# Side-chain edits in a minibinder against a Chitinophaga DUF4476 protein

The target was a DUF4476 domain-containing protein from Chitinophaga.

Target sequence: MKKVVSIVPMLLLACTLSFAQDAKGLSFYGHYVTAQSMIKSAMKYSDPEKIALFLNEANRATMNAKAMFNTVKKKLTTKEANDMDLALDFLLNWSNKEYFEDQDVMKAVLWFNLNDTKQQKTIAKLLK

Starting minibinder sequence: TIRDKLLRHLADARRLLAALGGSEDEDEDEDEGEEELDPDDIYDEVQAAARGLPSDPAERKRVKRYARIMIRTIRAML

Structure prediction before any mutation:
């Protein structure tokens, strides 16, 4: 965007609104991906201190993603928004586990594959 | 370790798929929009099928699809 002093106030406002929406969608996506990455990292280690560090980061990222999602969810259908809210609740629940039981490990891995596929379509809408 | 758990699940899913006459390399034409995939359902149905192979043709096809999904997701993690 070029800054032109006198004739641009309406165009600048329109660009600012569009940039603000793109930035919110991008911010949500960044927090969402960070949460997934930290939970995935926690599953790869056996050191309890490393697991706790990754889960703490996942928890913070999930809470940030949930807050940001509320600002952008109006772009989605009710079903898409509810499905993403459930996905965020799943991330929050897993980020609070200090220990992964056998079924928890497999369910989390399935969640990453299936939910990432579905939610990537939703995220693509938010990034437009 | 978590890797040991994933390797066990991989072996179990492969065993189940073979018992149902399926192959990892098969892609089946299925309507992706007919059924939403839920990780809990996939896990529960595969575990139930491991305890008793389904005889219903539709259930056998679904369990084979679910087993392939488990194998793919475990391989992607490893």
């Amino acid at each position: 965007m070029k800054k032109v002093v006198s004739i641009v106030p309406m165009l600048l406002l329109a660009c600012t609104l569009s940039f603000a929406q793109d930035a919110k969608g991008l911010s949500f996506y960044g927090h969402y991906v960070t949460a997934q990455s930290m939970i995935k990292s926690a599953m790869k280690y056996s050191d309890p201190e490393k697991i706790a560090l990754f889960l703490n980061e996942a928890n913070r990222a999930t809470m940030n993603a949930k807050a940001m999602f509320n600002t952008v969810k109006k772009k989605l259908t009710t079903k898409e928004a509810n499905d993403m809210d459930l996905a965020l609740d799943f991330l929050l629940n897993w980020s609070n586990k200090e220990y992964f039981e056998d079924q928890d490990v497999m369910k989390a891995v399935l969640w990453f594959n299936l939910n990432d596929t579905k939610q990537q379509k939703t995220i693509a809408k938010l990034l437009k | 370790t978590i890797r040991d758990k994933l390797l066990r699940h991989l072996a179990d899913a492969r065993r189940l798929l073979a018992a149902l006459g399926g192959s990892e390399d098969e892609d089946e034409d299925e309507d992706e929009g007919e059924e939403e995939l839920d990780p809990d359902d996939i896990y529960d149905e595969v575990q139930a099928a491991a305890r008793g192979l389904p005889s219903d043709p539709a259930e056998r096809k679904r369990v084979k699809r679910y087993a392939r999904i488990m194998i793919r997701t475990i391989r992607a993690m490893l």

All structures and outcomes reported here were computed with a structural model and have not been verified by measurement.

(1) The starting design served as the first reference, the best design so far against which a variant was compared. L6R replaced a leucine in the binder's first helix that lay against target Val105 and Val109. The predicted outcome for engagement of the target was a loss, and the edit was discarded. Arg6 hydrogen-bonded to the backbone of target Met43 but left both valines, while binder Arg8 and His9 lost contacts with target Asp102. A polar bond was probably poor compensation for uncovering a hydrophobic patch.

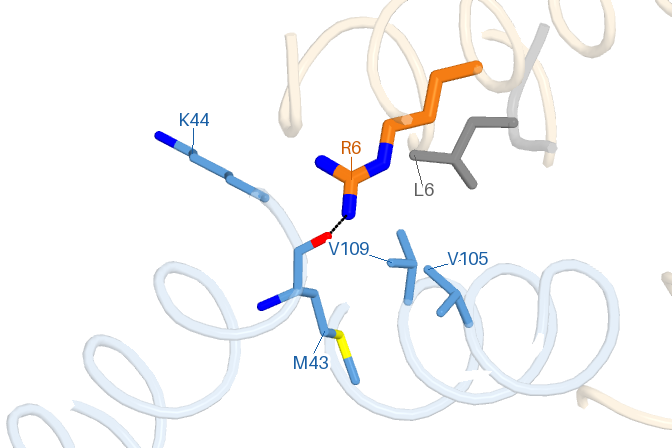
L6R near target Met43, Val105 and Val109, with the old side chain in gray, the new one in orange and target residues in blue. Throughout, dashed lines are the polar contacts of just the one model drawn; some don't hold up in repeat predictions, and the text doesn't count them.

(2) K5L altered the neighbouring lysine, which hydrogen-bonded to the backbone of target Phe100 and rested on Asp102. Of the reference and the variant, neither was predicted to be the better binder, so the reference stood. Leu5 gave up the hydrogen bond and touched target Asp102 and Val105, while binder Leu6 lost Val105 and binder Asp44 gained a salt bridge to target Lys107. These exchanges appear to have cancelled out.

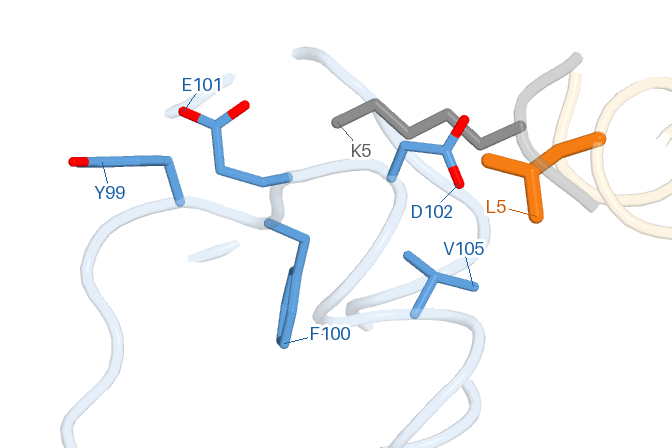
K5L beside target Phe100, Asp102 and Val105.

(3) E34I/D40N/T73S changed three regions of the binder. Glu34, in the long acidic loop, had no persistent contact; Asp40, in the second helix, formed a salt bridge with target Lys107; and Thr73, in the third, touched target Val109 and Asn113. The mutant was expected to bind more avidly than the reference and took its place. Ile34 reached target Leu114, which binder Leu37 released, and Asn40 hydrogen-bonded to Lys107. Ser73 kept the threonine's partners, adding contact with target Leu110 and a hydrogen bond to Asn113, and binder Glu35 met target Lys118. Both nonpolar and polar contacts may have contributed, but the gain could not be assigned to any one edit.

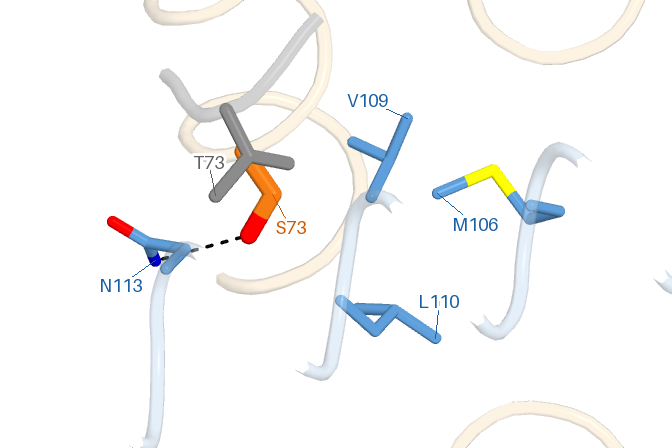
T73S among target Met106, Val109, Leu110 and Asn113.

(4) I42K placed a lysine in the second helix, where isoleucine had contacted target Leu110. In the model, the variant engaged the target far less strongly than the reference did and was rejected. No reliable bound arrangement emerged, so new contacts could not be described. Burying a charge against leucine, on a target surface already rich in lysine, would plausibly be costly.

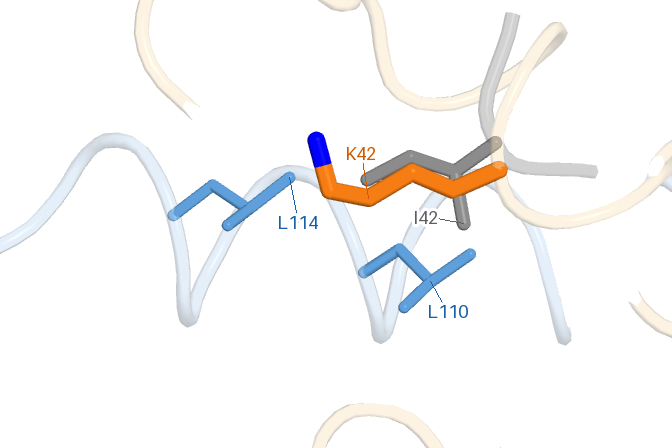
I42K near target Leu110 and Leu114.

(5) R62K exchanged one basic residue for another at a third-helix position that had no lasting contact with the target. The computed outcome was essentially no change, and Arg62 was retained. Lys62 likewise stayed clear of the target. With the charge conserved and no contact at stake, there was presumably little to gain or lose.

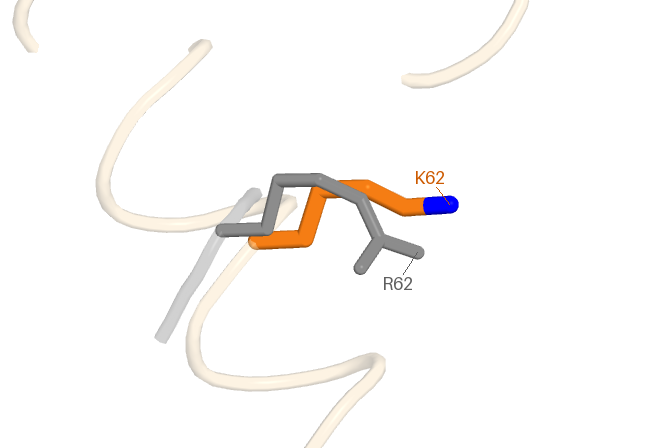
R62K, with no target residue close enough to be drawn.

(6) I34D/G52A/S73T replaced the loop isoleucine on target Leu114, a loop glycine without target contacts, and the serine that touched target Val109, Leu110 and Asn113. Neither this variant nor the reference emerged as the better predicted binder, and the edits were dropped. Asp34 and Ala52 made no sustained contacts, whereas Thr73 preserved all those of the serine, including the hydrogen bond to Asn113. Smaller shifts included a new salt bridge from binder Glu36 to target Lys118 and loss of the bond from binder Asn40 to target Lys107. Either small hydroxyl side chain seemed to suit position 73.

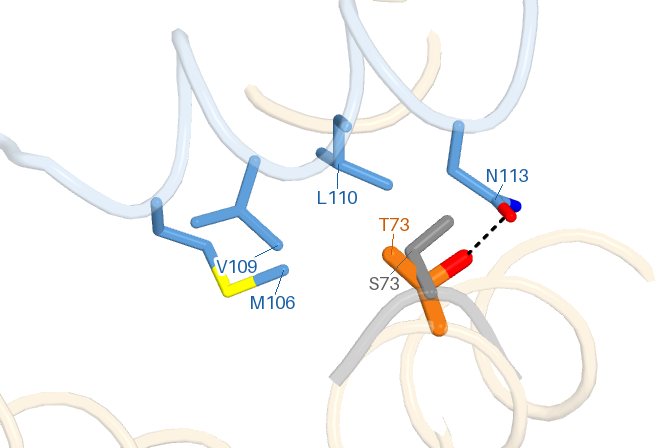
S73T alongside target Val109, Leu110 and Asn113.

(7) K5H/H9Y/N40D involved Lys5, which contacted target Phe100 and Asp102; His9, which lay on target Asp102 and Met106; and Asn40, which hydrogen-bonded to target Lys107. The mutant was expected to bind much as the reference did and was not adopted. His5 had no stable partner, Tyr9 kept only Met106, and Asp40 restored the salt bridge to Lys107. The first helix's contacts with Phe100 and Asp102 therefore looked dispensable, although compensation among the edits could not be excluded.

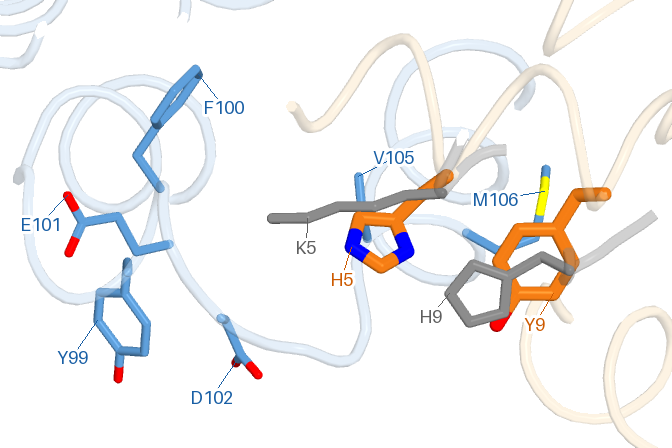
H9Y and K5H near target Phe100, Asp102, Val105 and Met106.

(8) I34T put a smaller, more polar residue in place of the loop isoleucine that touched target Leu114. The variant engaged the modelled target about as strongly as the reference, which was kept. Thr34 made no regular contact and binder Glu35 left target Lys118, but binder Leu37 returned to Leu114. The loop apparently could cover this leucine with either hydrophobic residue, so Ile34 was not essential.

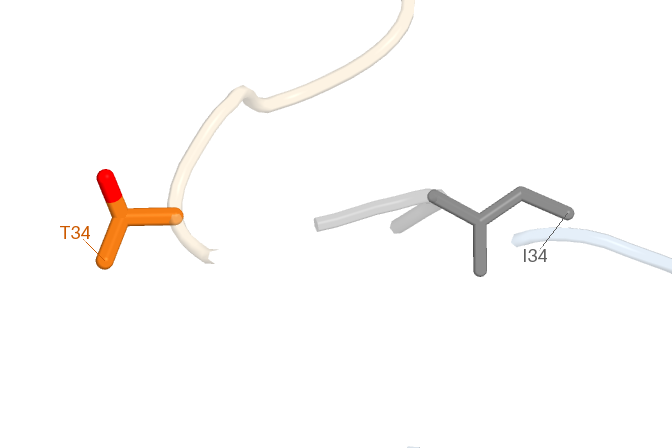
I34T, with the old binder superimposed on the new pose and no target residue near enough to be shown.

(9) N40D, now made alone, changed the asparagine that lay against target Lys107 and hydrogen-bonded to it. Predicted engagement of the target was effectively unchanged, and Asn40 stayed. Asp40 remained against the lysine and formed a salt bridge with it. A neutral amide and a carboxylate seemed equally suitable partners, which suggested that D40N alone did not explain the gain in variant 3.

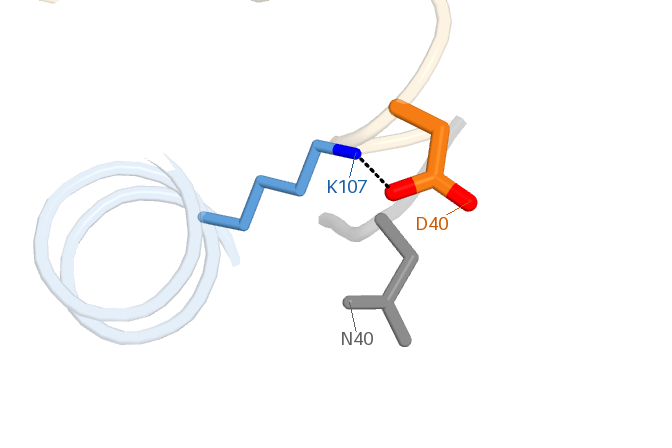
N40D facing target Lys107.

(10) L37M/I74V/M77P altered loop residue Leu37, which only grazed target Leu114, and two residues of the third helix: Ile74, on target Met106, and Met77, on target Lys40 and Val109. Of the two designs, the better predicted binder was the reference, which remained in place. Met37 contacted Leu114, Val74 still reached Met106, Pro77 moved to target Met43, and binder Thr1 met target Ser46. Proline may have distorted the end of the helix, or the shorter valine may have filled its space less well, but these effects were not separated.

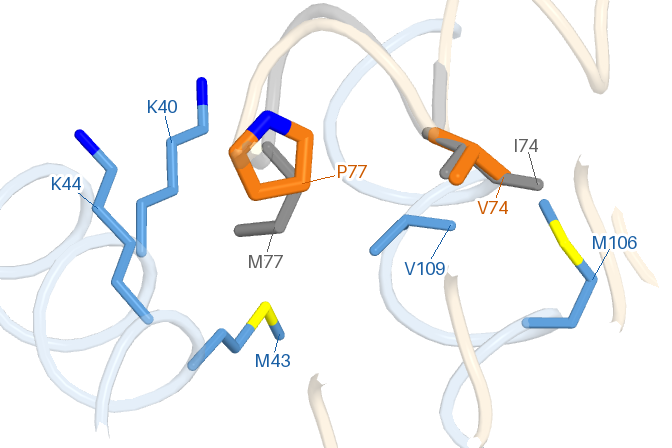
M77P and I74V near target Lys40, Met43, Met106 and Val109, with the old binder superimposed on the new pose.

(11) E36A/Y43F/S73N edited Glu36, a loop residue in marginal contact with target Lys79; Tyr43, which lay across target Gln103, Met106 and Lys107; and Ser73, which sat against target Val109, Leu110 and Asn113. The mutant was expected to bind far less avidly than the reference and was set aside. The model could not place it on the target with confidence. Asparagine may have been too bulky for a site that accepted serine and threonine, or the tyrosine hydroxyl may have mattered, but no edit could be singled out.

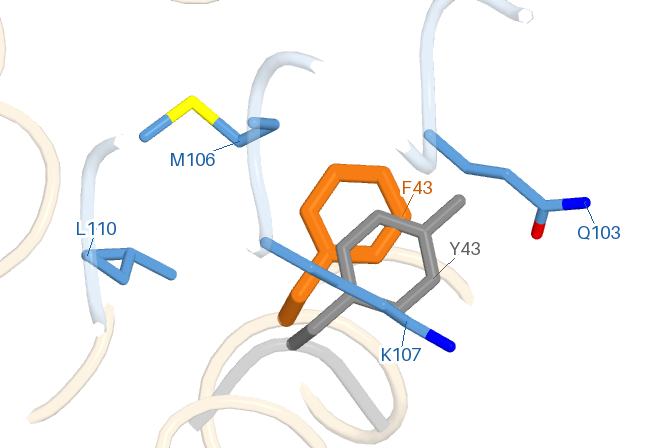
Y43F beside target Gln103, Met106, Lys107 and Leu110.

(12) I42Q substituted an uncharged polar side chain for the isoleucine on target Leu110. The variant was computed to engage the target much less strongly than the reference, and Ile42 was kept. Gln42 only brushed target Leu110 and Leu114, while binder His9 and Glu35 lost their respective contacts with target Asp102 and Lys118. Since glutamine and lysine both fared badly, charge alone could not be the explanation; the position most likely needed a hydrophobic side chain.

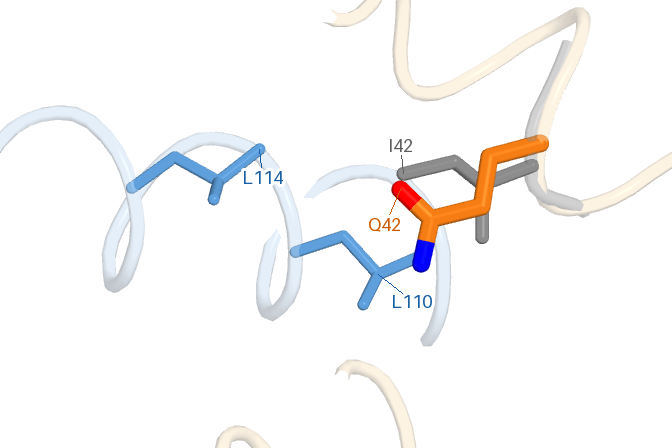
I42Q near target Leu110 and Leu114, with the old binder overlaid on the new pose.

(13) N40L introduced a nonpolar residue of similar size where asparagine had hydrogen-bonded to target Lys107. The predicted result was a loss of engagement, and the edit was not carried forward. Leu40 still lay against the lysine but could not bond to its amino group. Together with the equivalence of asparagine and aspartate, this pointed to a preference for a polar side chain, whether charged or neutral.

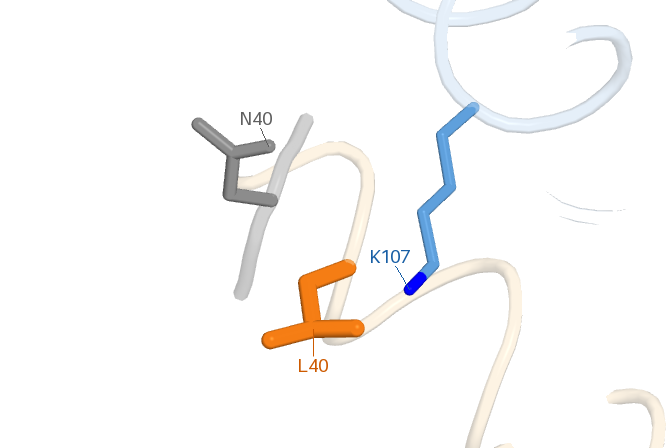
N40L next to target Lys107.

(14) I2P changed the start of the first helix, where isoleucine contacted target Met43, Lys44 and Val105. The better predicted binder of the pair was the variant, which became the reference. Pro2 lay against target Phe100 and Val105, binder Arg3 touched target Lys44 and hydrogen-bonded to its backbone, and binder Lys5 reached Val105. Binder His9, Tyr43 and Ser73 lost contact with target Asp102, Gln103 and Val109, respectively. Proline is well accommodated in the first turn of a helix, and its compact ring may have let this end of the binder settle more favorably.

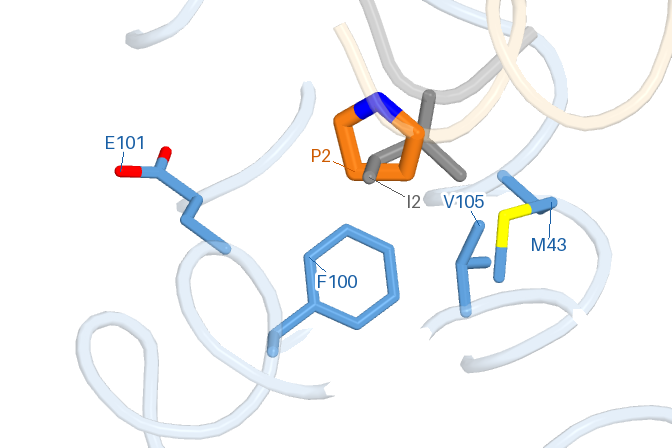
I2P among target Met43, Phe100 and Val105.

(15) M77G removed a third-helix side chain that now contacted target Lys40, Met43, Trp94, Val109 and Phe112. The mutant was expected to bind about as avidly as the reference, so Met77 was retained. Gly77 made only glancing contact with target Lys40 and Lys44. Binder Pro2 gained target Ile51, His9 bonded to target Asp104, and Arg3 exchanged its bond to Lys44 for a backbone bond with Met43, although other contacts, including the salt bridge from binder Glu35 to target Lys121, disappeared. Readjustment may have offset the missing methionine, whose many contacts evidently overstated its importance.

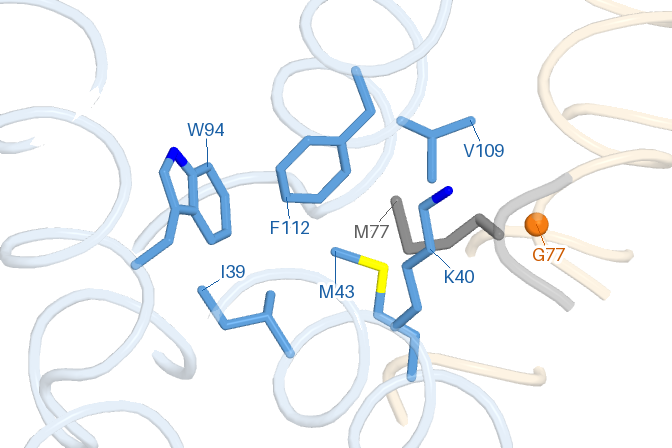
M77G beside target Lys40, Met43, Trp94, Val109 and Phe112.

(16) R62E reversed the charge of the third-helix arginine, which still had no persistent partner on the target. In the prediction, the variant engaged the target more strongly than the reference did, and it was adopted. Glu62 was equally out of touch with the target, so contacts did not explain the gain. Given that lysine had made no difference here, the negative charge may have improved long-range attraction to the target's lysines or eased repulsion within the binder's own basic helix.

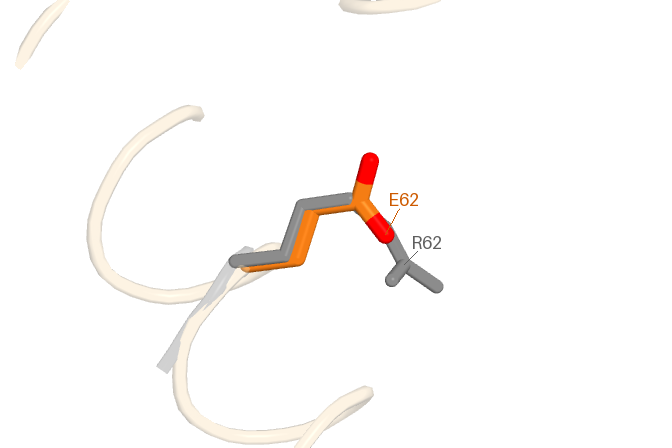
R62E, with no target residue within drawing range.

(17) I74N placed an amide in the third helix where isoleucine had rested on target Met106. The computed outcome was a large loss of engagement, and the edit was rejected. Asn74 left Met106 and scarcely reached target Val109, and the salt bridge from binder Glu35 to target Lys121 was lost. Valine had preserved the Met106 contact in variant 10, whereas a polar residue probably could not cover this nonpolar surface and may also have weakened the helix.

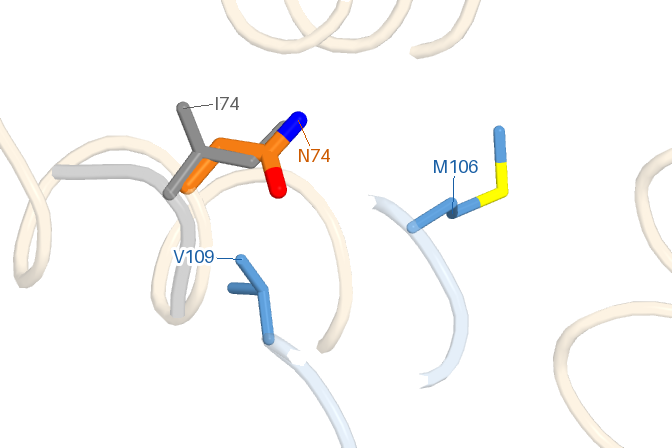
I74N near target Met106 and Val109.

The best design overall was variant 16, which carried I2P/E34I/D40N/R62E/T73S. It was predicted to bind far better than the starting design, with a confidently modelled interface.

Final sequence: TPRDKLLRHLADARRLLAALGGSEDEDEDEDEGIEELDPNDIYDEVQAAARGLPSDPAERKEVKRYARIMIRSIRAML

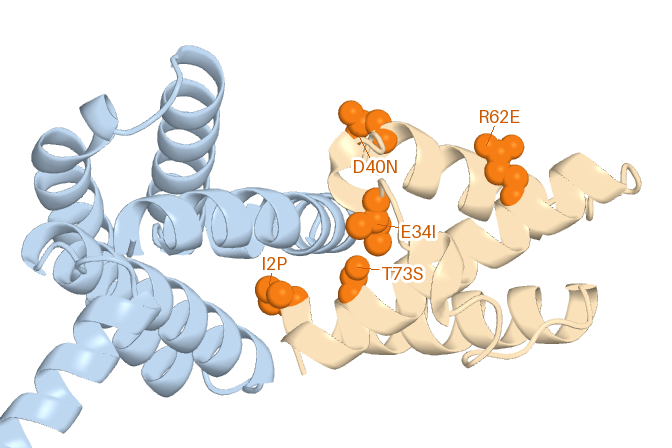
The final complex, with the target in pale blue, the binder in pale orange and side chains that differ from the start as orange spheres.

The predictions favored a binder that covered the hydrophobic stretch formed by target Val105, Met106, Val109, Leu110 and Leu114. Single edits gave the clearest support to nonpolar side chains at binder position 42, against Leu110 and Leu114; at 74, against Met106; and at 6, against Val105 and Val109. Binder Pro39, Tyr43 and Met70 completed this surface, although none was tested alone.

Around that core, the model favored proline at binder position 2, asparagine or aspartate at 40 near target Lys107, serine or threonine at 73 beside target Asn113, and glutamate at the noncontacting position 62. Positions 5 and 34 tolerated varied chemistry, and 77 accepted glycine. The changes to avoid, on these predictions, were polar or charged residues at 6, 42 and 74 and leucine at 40, with proline at 77 and asparagine at 73 suspect only as parts of unfavorable combinations.